A binder at this site must satisfy two kinds of chemistry at once: the backbone hydrogen-bonding groups along an exposed β-strand, and a neighbouring helical surface where nonpolar side chains lie among polar and charged ones. The target is a DUF3152 domain-containing protein from Streptomyces, and the binder is a 94-residue minibinder. All structures and effects described here come from computation, not experiment.

Target: MGHGGVRTFERVSSGHADFVITLASPGTTAAWCAKSGLDTTEDNVSCDSASTERVMINAYRWAQGAKTFGDDKMHSYRQMLINHEVGHRLGHNHEICSKQGALAPVMMQQTKFLSTDGATCRANAWPFPKG

Starting binder: MIFYVEFSKDFVKKLAKKYRKLNKSLSKKEVLEKIKKEFLDFAKEIVEALSKVFGRPIRALSFYVNEDDDDDFELIIAFEMDDNNNLYPDFYLQ

Predicted structure:
């Protein structure tokens, strides 16, 4: 009944990972993000710590979600968070809501808000909203 | 492309303290098994998100667990994801 491919190593070498995704307390998240000049402390946000090649996922947000997604949409919020921070890792910048009622671009700062200049988008985890 | 997924050491220690508060009788092995479950659930969310975006499978290469005497566990899983230069093909061309 295996899903294939998984093996246990005796230790992790300093070998070739292109980046690391780390789930960490708010304090550890802040410490790593600060090394890349990013302040995550105000809203307990996550970051792509570019200079350290780490995507830091803030355990507070992982556990609590965000008001913009609502309490019953935790899975979607987690998916947005992952795709958003990995999007930064791949060189993508923040975007805005451009049309009333549209799906938010994944690179919109959806933890904080869903509205821009009078338009309100729907929360969205996918970089390709037209499915 | 290869990426690692891990819990930070301070988060692992916090989880261990949480589980021991709930049941003071837990053995080190029992605590580790509970943390492993949380870790694998986290990794599952990562793979689900990224595999949907890329439309390609993400393979687990290895799972490293270091068991220390003081509940100072280390958990890291390595994944391989296809690197076709279009892992996120153009967000703004949606």
């Amino acid at each position: 009944m295996g899903h294939g491919g998984v093996r246990t190593f005796e230790r992790v070498s300093s070998g070739h990972a292109d980046f690391v995704i780390t789930l960490a307390s708010p304090g550890t998240t802040a410490a790593w993000c600060a090394k890349s000049g990013l302040d995550t402390t105000e809203d307990n946000v996550s970051c792509d710590s570019a200079s350290t090649e780490r995507v830091m996922i803030n355990a507070y947000r992982w556990a609590q979600g965000a008001k913009t997604f609502g309490d019953d949409k935790m899975h979607s919020y987690r998916q947005m968070l992952i795709n958003h921070e990995v999007g930064h890792r791949l060189g993508h910048n923040h975007e805005i809501c451009s049309k009333q009622g549209a799906l938010a671009p994944v690179m919109m700062q959806q933890t904080k808000f869903l509205s821009t200049d009078g338009a309100t988008c729907r929360a969205n985890a996918w970089p390709f909203p037209k499915g | 492309m290869i990426f690692y997924v891990e819990f930070s050491k301070d988060f692992v220690k916090k989880l261990a303290k949480k589980y021991r508060k709930l049941n003071k009788s837990l053995s080190k092995k029992e605590v580790l098994e509970k943390i492993k479950k949380e870790f694998l659930d986290f990794a599952k969310e990562i793979v689900e998100a990224l595999s949907k975006v890329f439309g390609r499978p993400i393979r687990a290469l290895s799972f490293y667990v270091n068991e220390d005497d003081d509940d100072d566990f280390e958990l890291i899983i390595a994944f391989e994801m296809d690197d076709n230069n279009n892992l996120y093909p153009d967000f703004y061309l949606q």

The binder's first strand pairs with the target's strand, while its second helix lies against the target's helices. Each mutant is compared with the working design, the best one so far.

## Mutant 1

The binder is changed by Y4M, E45D and A60G, and the predicted result is severely impaired binding. In the binder's first strand, Y4 covers target V12, A17 and V20. In its second helix, E45 rests on target W62 and hydrogen-bonds to H75 and Q79. Second-strand A60 has no stable contact. The mutant cannot be placed reliably on the target, so its contacts offer no explanation.

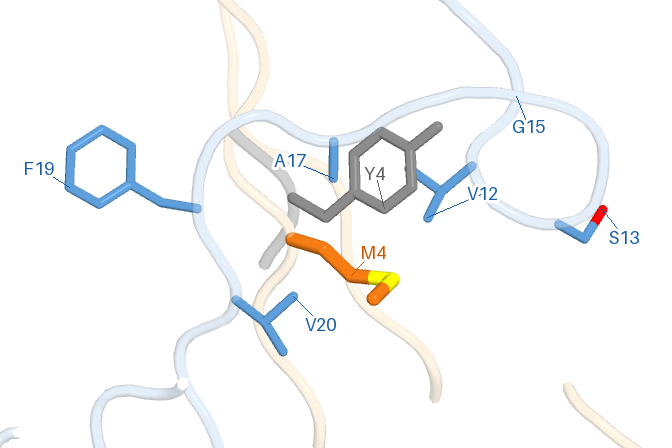
Y4M near target V12, A17, F19 and V20, with the old side chain gray, the new one orange and target residues blue. The close-ups each come from a single predicted structure, whose polar contacts are dashed; a bond that most other predictions lack is treated as absent in the text.

## Mutant 2

With L87D and Y88K, the binder may well bind more avidly, according to the prediction. Neither loop position holds a steady target contact before or after. Elsewhere, binder V53 gains packing on target F128, while binder S62 leaves target F9. Polar side chains may suit this loop better, but the contacts do not establish why. Both swaps enter the working design.

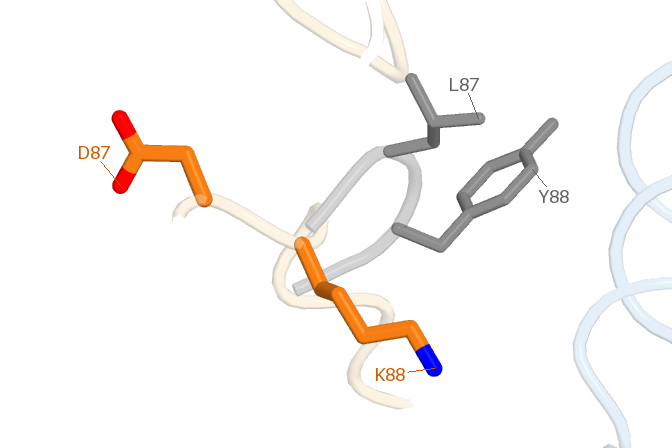
L87D and Y88K, with the old binder laid onto the new pose and no target residue close enough to draw.

## Mutant 3

If the binder undergoes K29E, S62G and Q94N, the complex is expected to form about as readily. Position 29, in the second helix, stays clear of the target, and second-strand position 62 gives up only glancing contacts. Terminal N94 packs on target K130, where glutamine only grazed P129. These peripheral swaps are not kept.

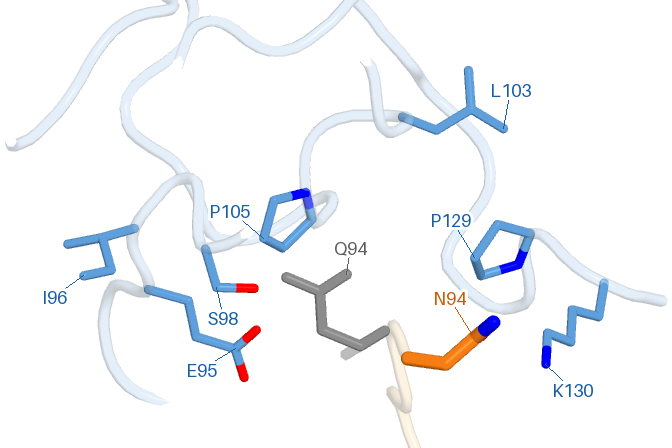
Q94N with target P105, P129 and K130.

## Mutant 4

The M1L, I2R and F42M variant is predicted to bind less avidly than the working design. In the first strand, L1 adds packing on target D18, and R2 preserves the backbone pairing. In the second helix, F42 spans target I21, L23, I57 and W62, whereas methionine reaches only L23 and W62. Binder E45 also loses its bonds to target Q79. Poorer filling of this hydrophobic patch is a plausible cause.

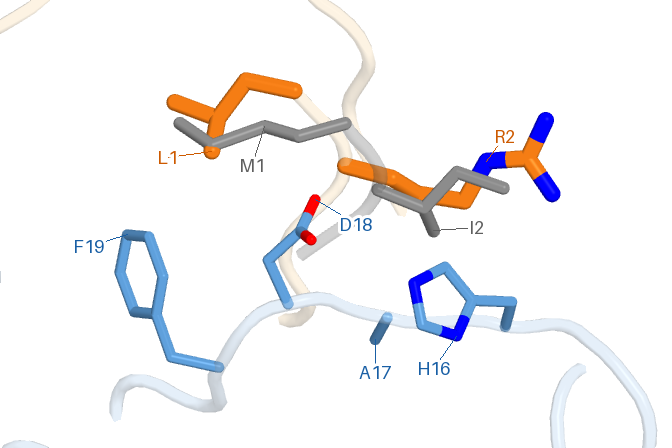
I2R and M1L beside target H16, A17, D18 and F19.

## Mutant 5

Introducing D10T and A49E sharply lowers the predicted affinity. T10, in the first helix, retains aspartate's hydrogen bonds to target S25 and T28. In the second helix, A49 sits against target I82, with a backbone hydrogen bond to Q79. Glutamate there bonds to target Q79 and N83, but binder E45 loses its bonds to H75 and Q79. A long, charged side chain may disturb this close approach of helices despite making new contacts.

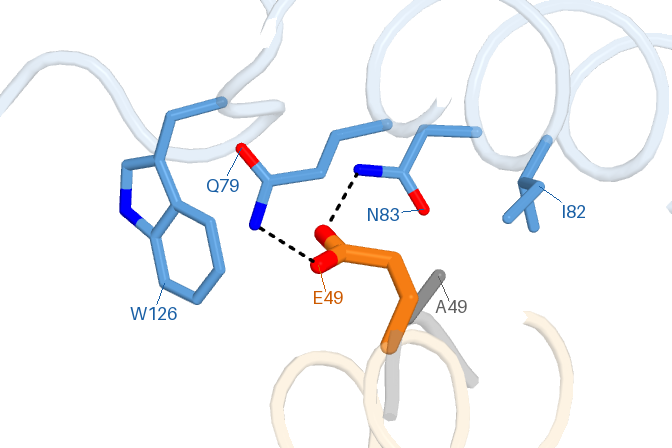
A49E among target Q79, I82, N83 and W126.

## Mutant 6

The binder receives Y4W, F42K and Y92L, and modelled binding is greatly impaired. W4 keeps the strand pairing and trades target V12 for G15 and H16. Loop position 92 only skims the target with either side chain. K42 loses target I21 and I57 and brings a charge to a nonpolar patch, making it the likeliest liability, though it is not tested alone.

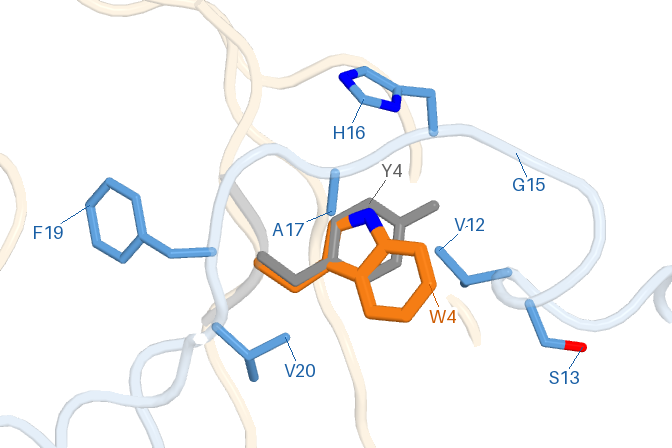
Y4W near target V12, G15, H16, A17 and V20.

## Mutant 7

With M1V, F3I and Y92L, the binder is expected to bind less avidly. V1 shifts from target F19 to D18, I3 still lies on target F19 and I21, and L92 picks up target H92. Binder V53 and F54 meanwhile lose their packing on the target. The smaller first-strand side chains may cover the surface less fully, but the swaps cannot be separated.

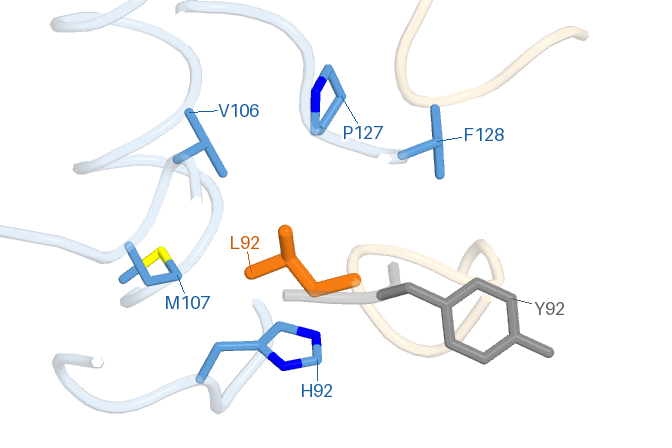
Y92L with target H92, V106, M107, P127 and F128.

## Mutant 8

If the binder undergoes Y4V, E48N and F91S, the modelled complex forms about as readily. V4 retains the backbone bonds to target F19 and I21 but packs only on V20. N48, in the second helix, drops glutamate's bond to target H75. Serine abandons all the packing of loop residue F91, including that on target L90, V106 and M107. These side-chain contacts appear more dispensable than their extent suggests. The working design stays unchanged.

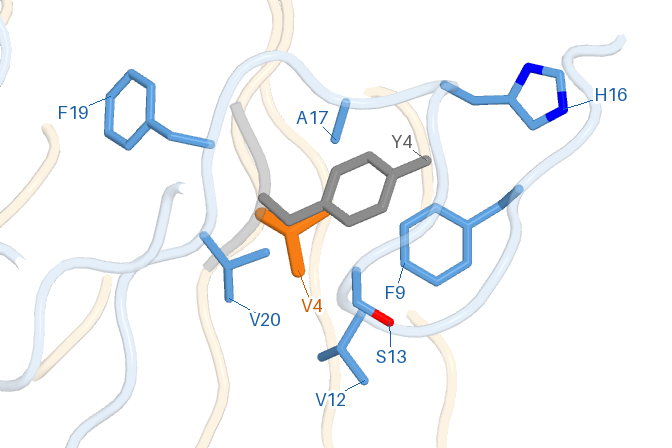
Y4V beside target V12, A17, F19 and V20.

## Mutant 9

The S62V and D90V variant is likely, by computation, to bind less avidly than the working design. V62 gains packing on target F9, loop position 90 loses a faint contact with target F128, and binder Y4 leaves target V12. These small changes do not explain the decline.

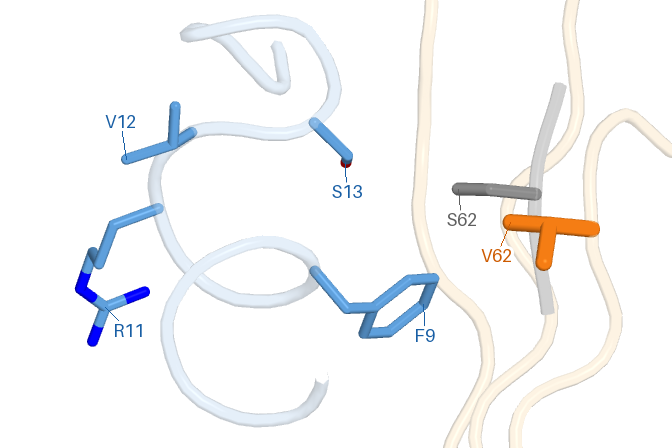
S62V with target F9, R11, V12 and S13.

## Mutant 10

Introducing L50N and F91L greatly lowers the computed affinity. N50, in the second helix, still meets target V86, L91 loses the phenylalanine's contacts, and the binder shifts. Since mutant 8 tolerates losing those contacts, suspicion falls on N50, whose amide would be costly to bury against a valine.

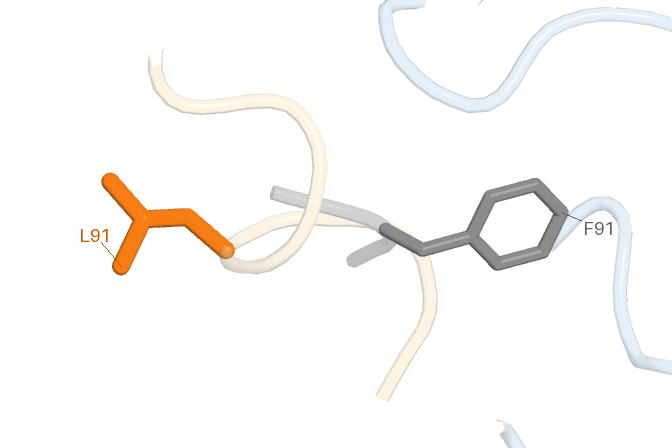
F91L, with the old binder laid onto the new pose and no target residue close enough to draw.

## Mutant 11

The binder is changed by S8L, E45A and A49Q, with a large predicted loss of binding. L8, just after the first strand, loses serine's backbone bond to target L23 and its packing on A24. A45 loses glutamate's whole network, and Q49 meets target Q79 but no longer I82. The binder moves, and its strand pairing with target D18 opens. Both halves of the interface are disturbed, so no one swap can be blamed.

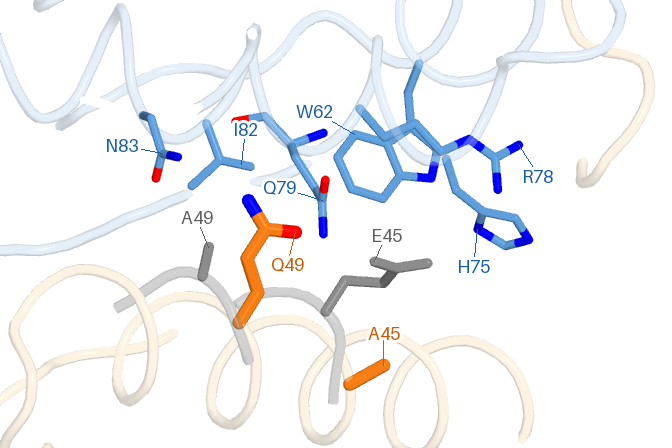
A49Q and E45A facing target W62, H75, Q79 and I82.

## Mutant 12

With F42I and L93F, the prediction is that the binder binds less avidly. Position 93, in the terminal loop, loses only a slight touch on target P105. I42 retains just W62 of the target's hydrophobic patch, and the pose shifts. Hydrophobicity alone seems insufficient here without the ring's reach.

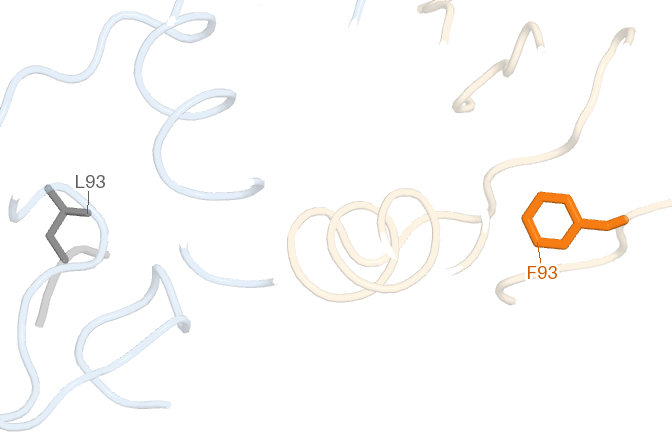
L93F, with the old binder laid onto the new pose and no target residue close enough to draw.

## Mutant 13

If the binder undergoes Y4F, F7M and F63Y, the complex is predicted to form much as before. F4 keeps the strand pairing and packing on target A17 and V20, so the hydroxyl appears unnecessary. First-strand M7 still covers target L23, and second-strand position 63 remains at the margin. None of these swaps is adopted here.

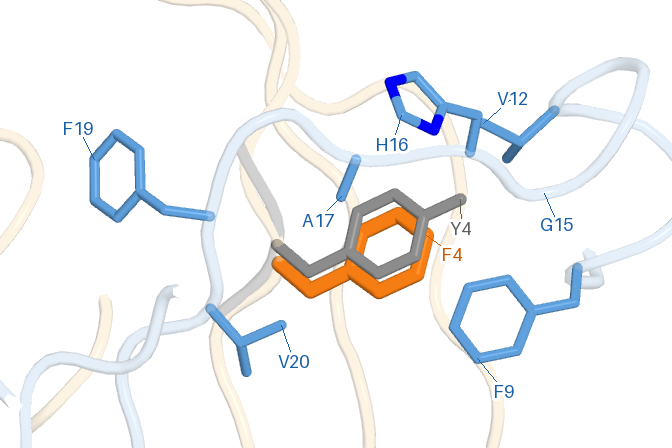
Y4F near target V12, G15, A17 and V20.

## Mutant 14

The F63N and V65N variant is expected to bind about as well as the working design, which stays in place. Both positions lie in the second strand. N63 brushes target G5, V6 and R7 instead of E10, and position 65 remains out of contact, which probably explains the tolerance for polar groups.

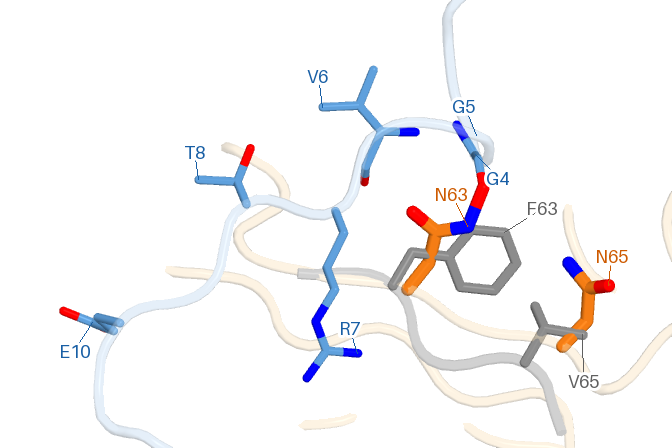
F63N and V65N with target G5, V6, R7 and E10.

## Mutant 15

Introducing K14E and F63D leaves the predicted affinity essentially unchanged. Position 14, in the first helix, loses a marginal contact with target S25. D63 grazes target E10 as phenylalanine did, perhaps too loosely for the like charges to matter. Neither swap is carried forward.

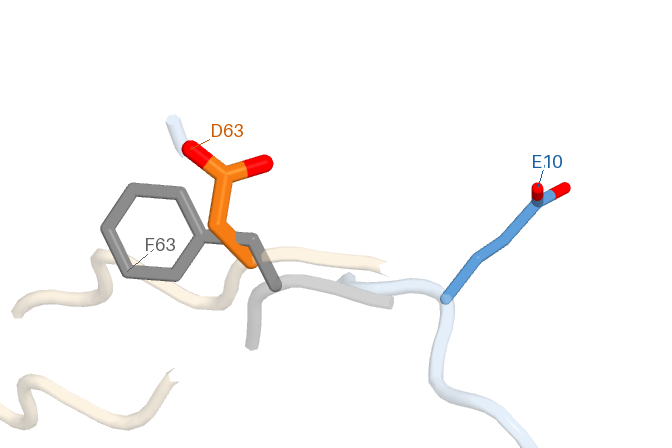
F63D beside target E10.

## Mutant 16

The binder receives F42Q, D90N and L93Q, and predicted binding is impaired. Loop residues N90 and Q93 only skim target F128. Q42 hydrogen-bonds to target W62 but gives up the hydrophobic packing, and the binder shifts. As with every replacement of F42, binder E45 loses target Q79 and forms a salt bridge with R78. The new polar contacts apparently do not compensate for the ring.

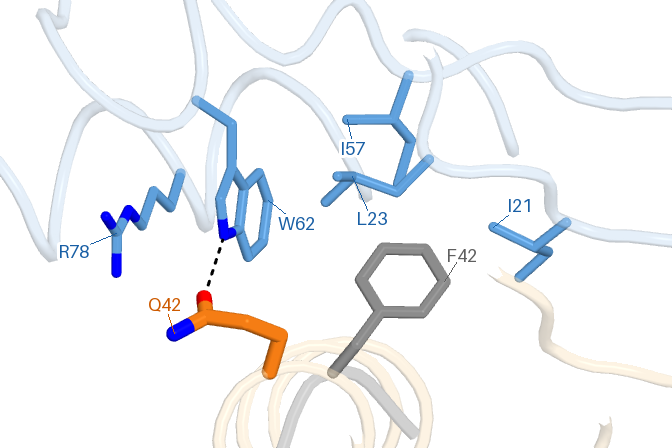
F42Q among target I21, L23, I57, W62 and R78.

## Mutant 17

With I46V, V53T and F63Y, the binder may well bind more avidly, as modelled. In the second helix, V46 keeps target I82 but releases I21. T53 loses target F128 but keeps P127 and adds a hydrogen bond to N83. Y63 has no steady contact. The pose shifts, and binder E45 gains the salt bridge to target R78 while retaining its backbone bond to Q79. Threonine's valine-like shape and added hydroxyl plausibly suit this partly polar spot, although no mutant isolates it. All three swaps are kept.

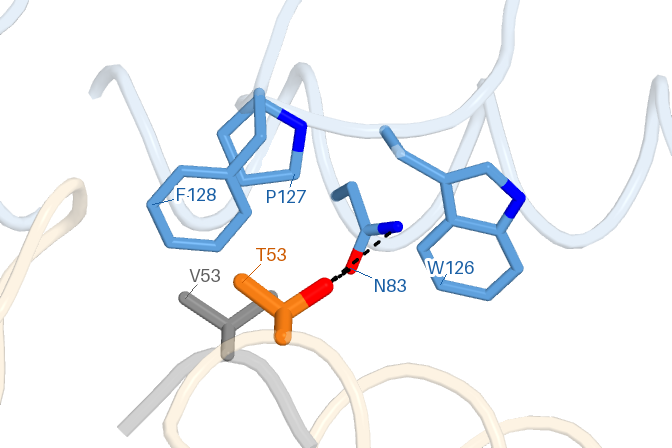
V53T with target N83, W126, P127 and F128.

## What the target favors

Mutant 17 is the best design overall. It carries I46V, V53T, F63Y, L87D and Y88K, and is predicted to bind far better than the starting binder, with a confidently modelled interface.

Final binder: MIFYVEFSKDFVKKLAKKYRKLNKSLSKKEVLEKIKKEFLDFAKEVVEALSKTFGRPIRALSYYVNEDDDDDFELIIAFEMDDNNNDKPDFYLQ

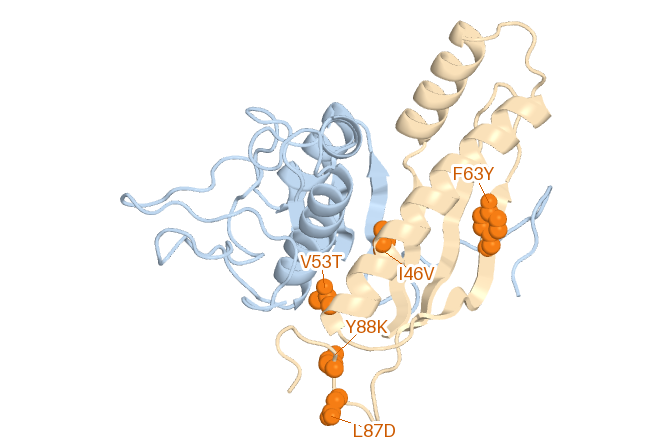
The final complex, with the target pale blue, the binder pale orange and side chains that differ from the start as orange spheres.

The predictions favor a first strand that pairs with target D18 through L23, with nonpolar side chains over F19, V20, I21 and L23. Binder position 4 accepts tyrosine, phenylalanine or valine. In the final model, binder E6 adds a salt bridge to target R54, and binder D10 hydrogen-bonds to target S25 and T28.

On the binder's second helix, they favor phenylalanine at 42 over target I21, L23, I57 and W62, and glutamate at 45 facing target H75, R78 and Q79. Nonpolar residues at 46 and 50, with a small alanine at 49, suit target I82 and V86, while threonine at 53 can reach target N83. Binder position 63 is permissive, and the loop accepts charged residues at 87 and 88.

The changes to avoid are replacing F42, shortening E45, placing a long polar side chain at 49 and making 50 polar. Each occurs only in mutants with weaker predicted binding, though always alongside other swaps, so each assignment remains an inference.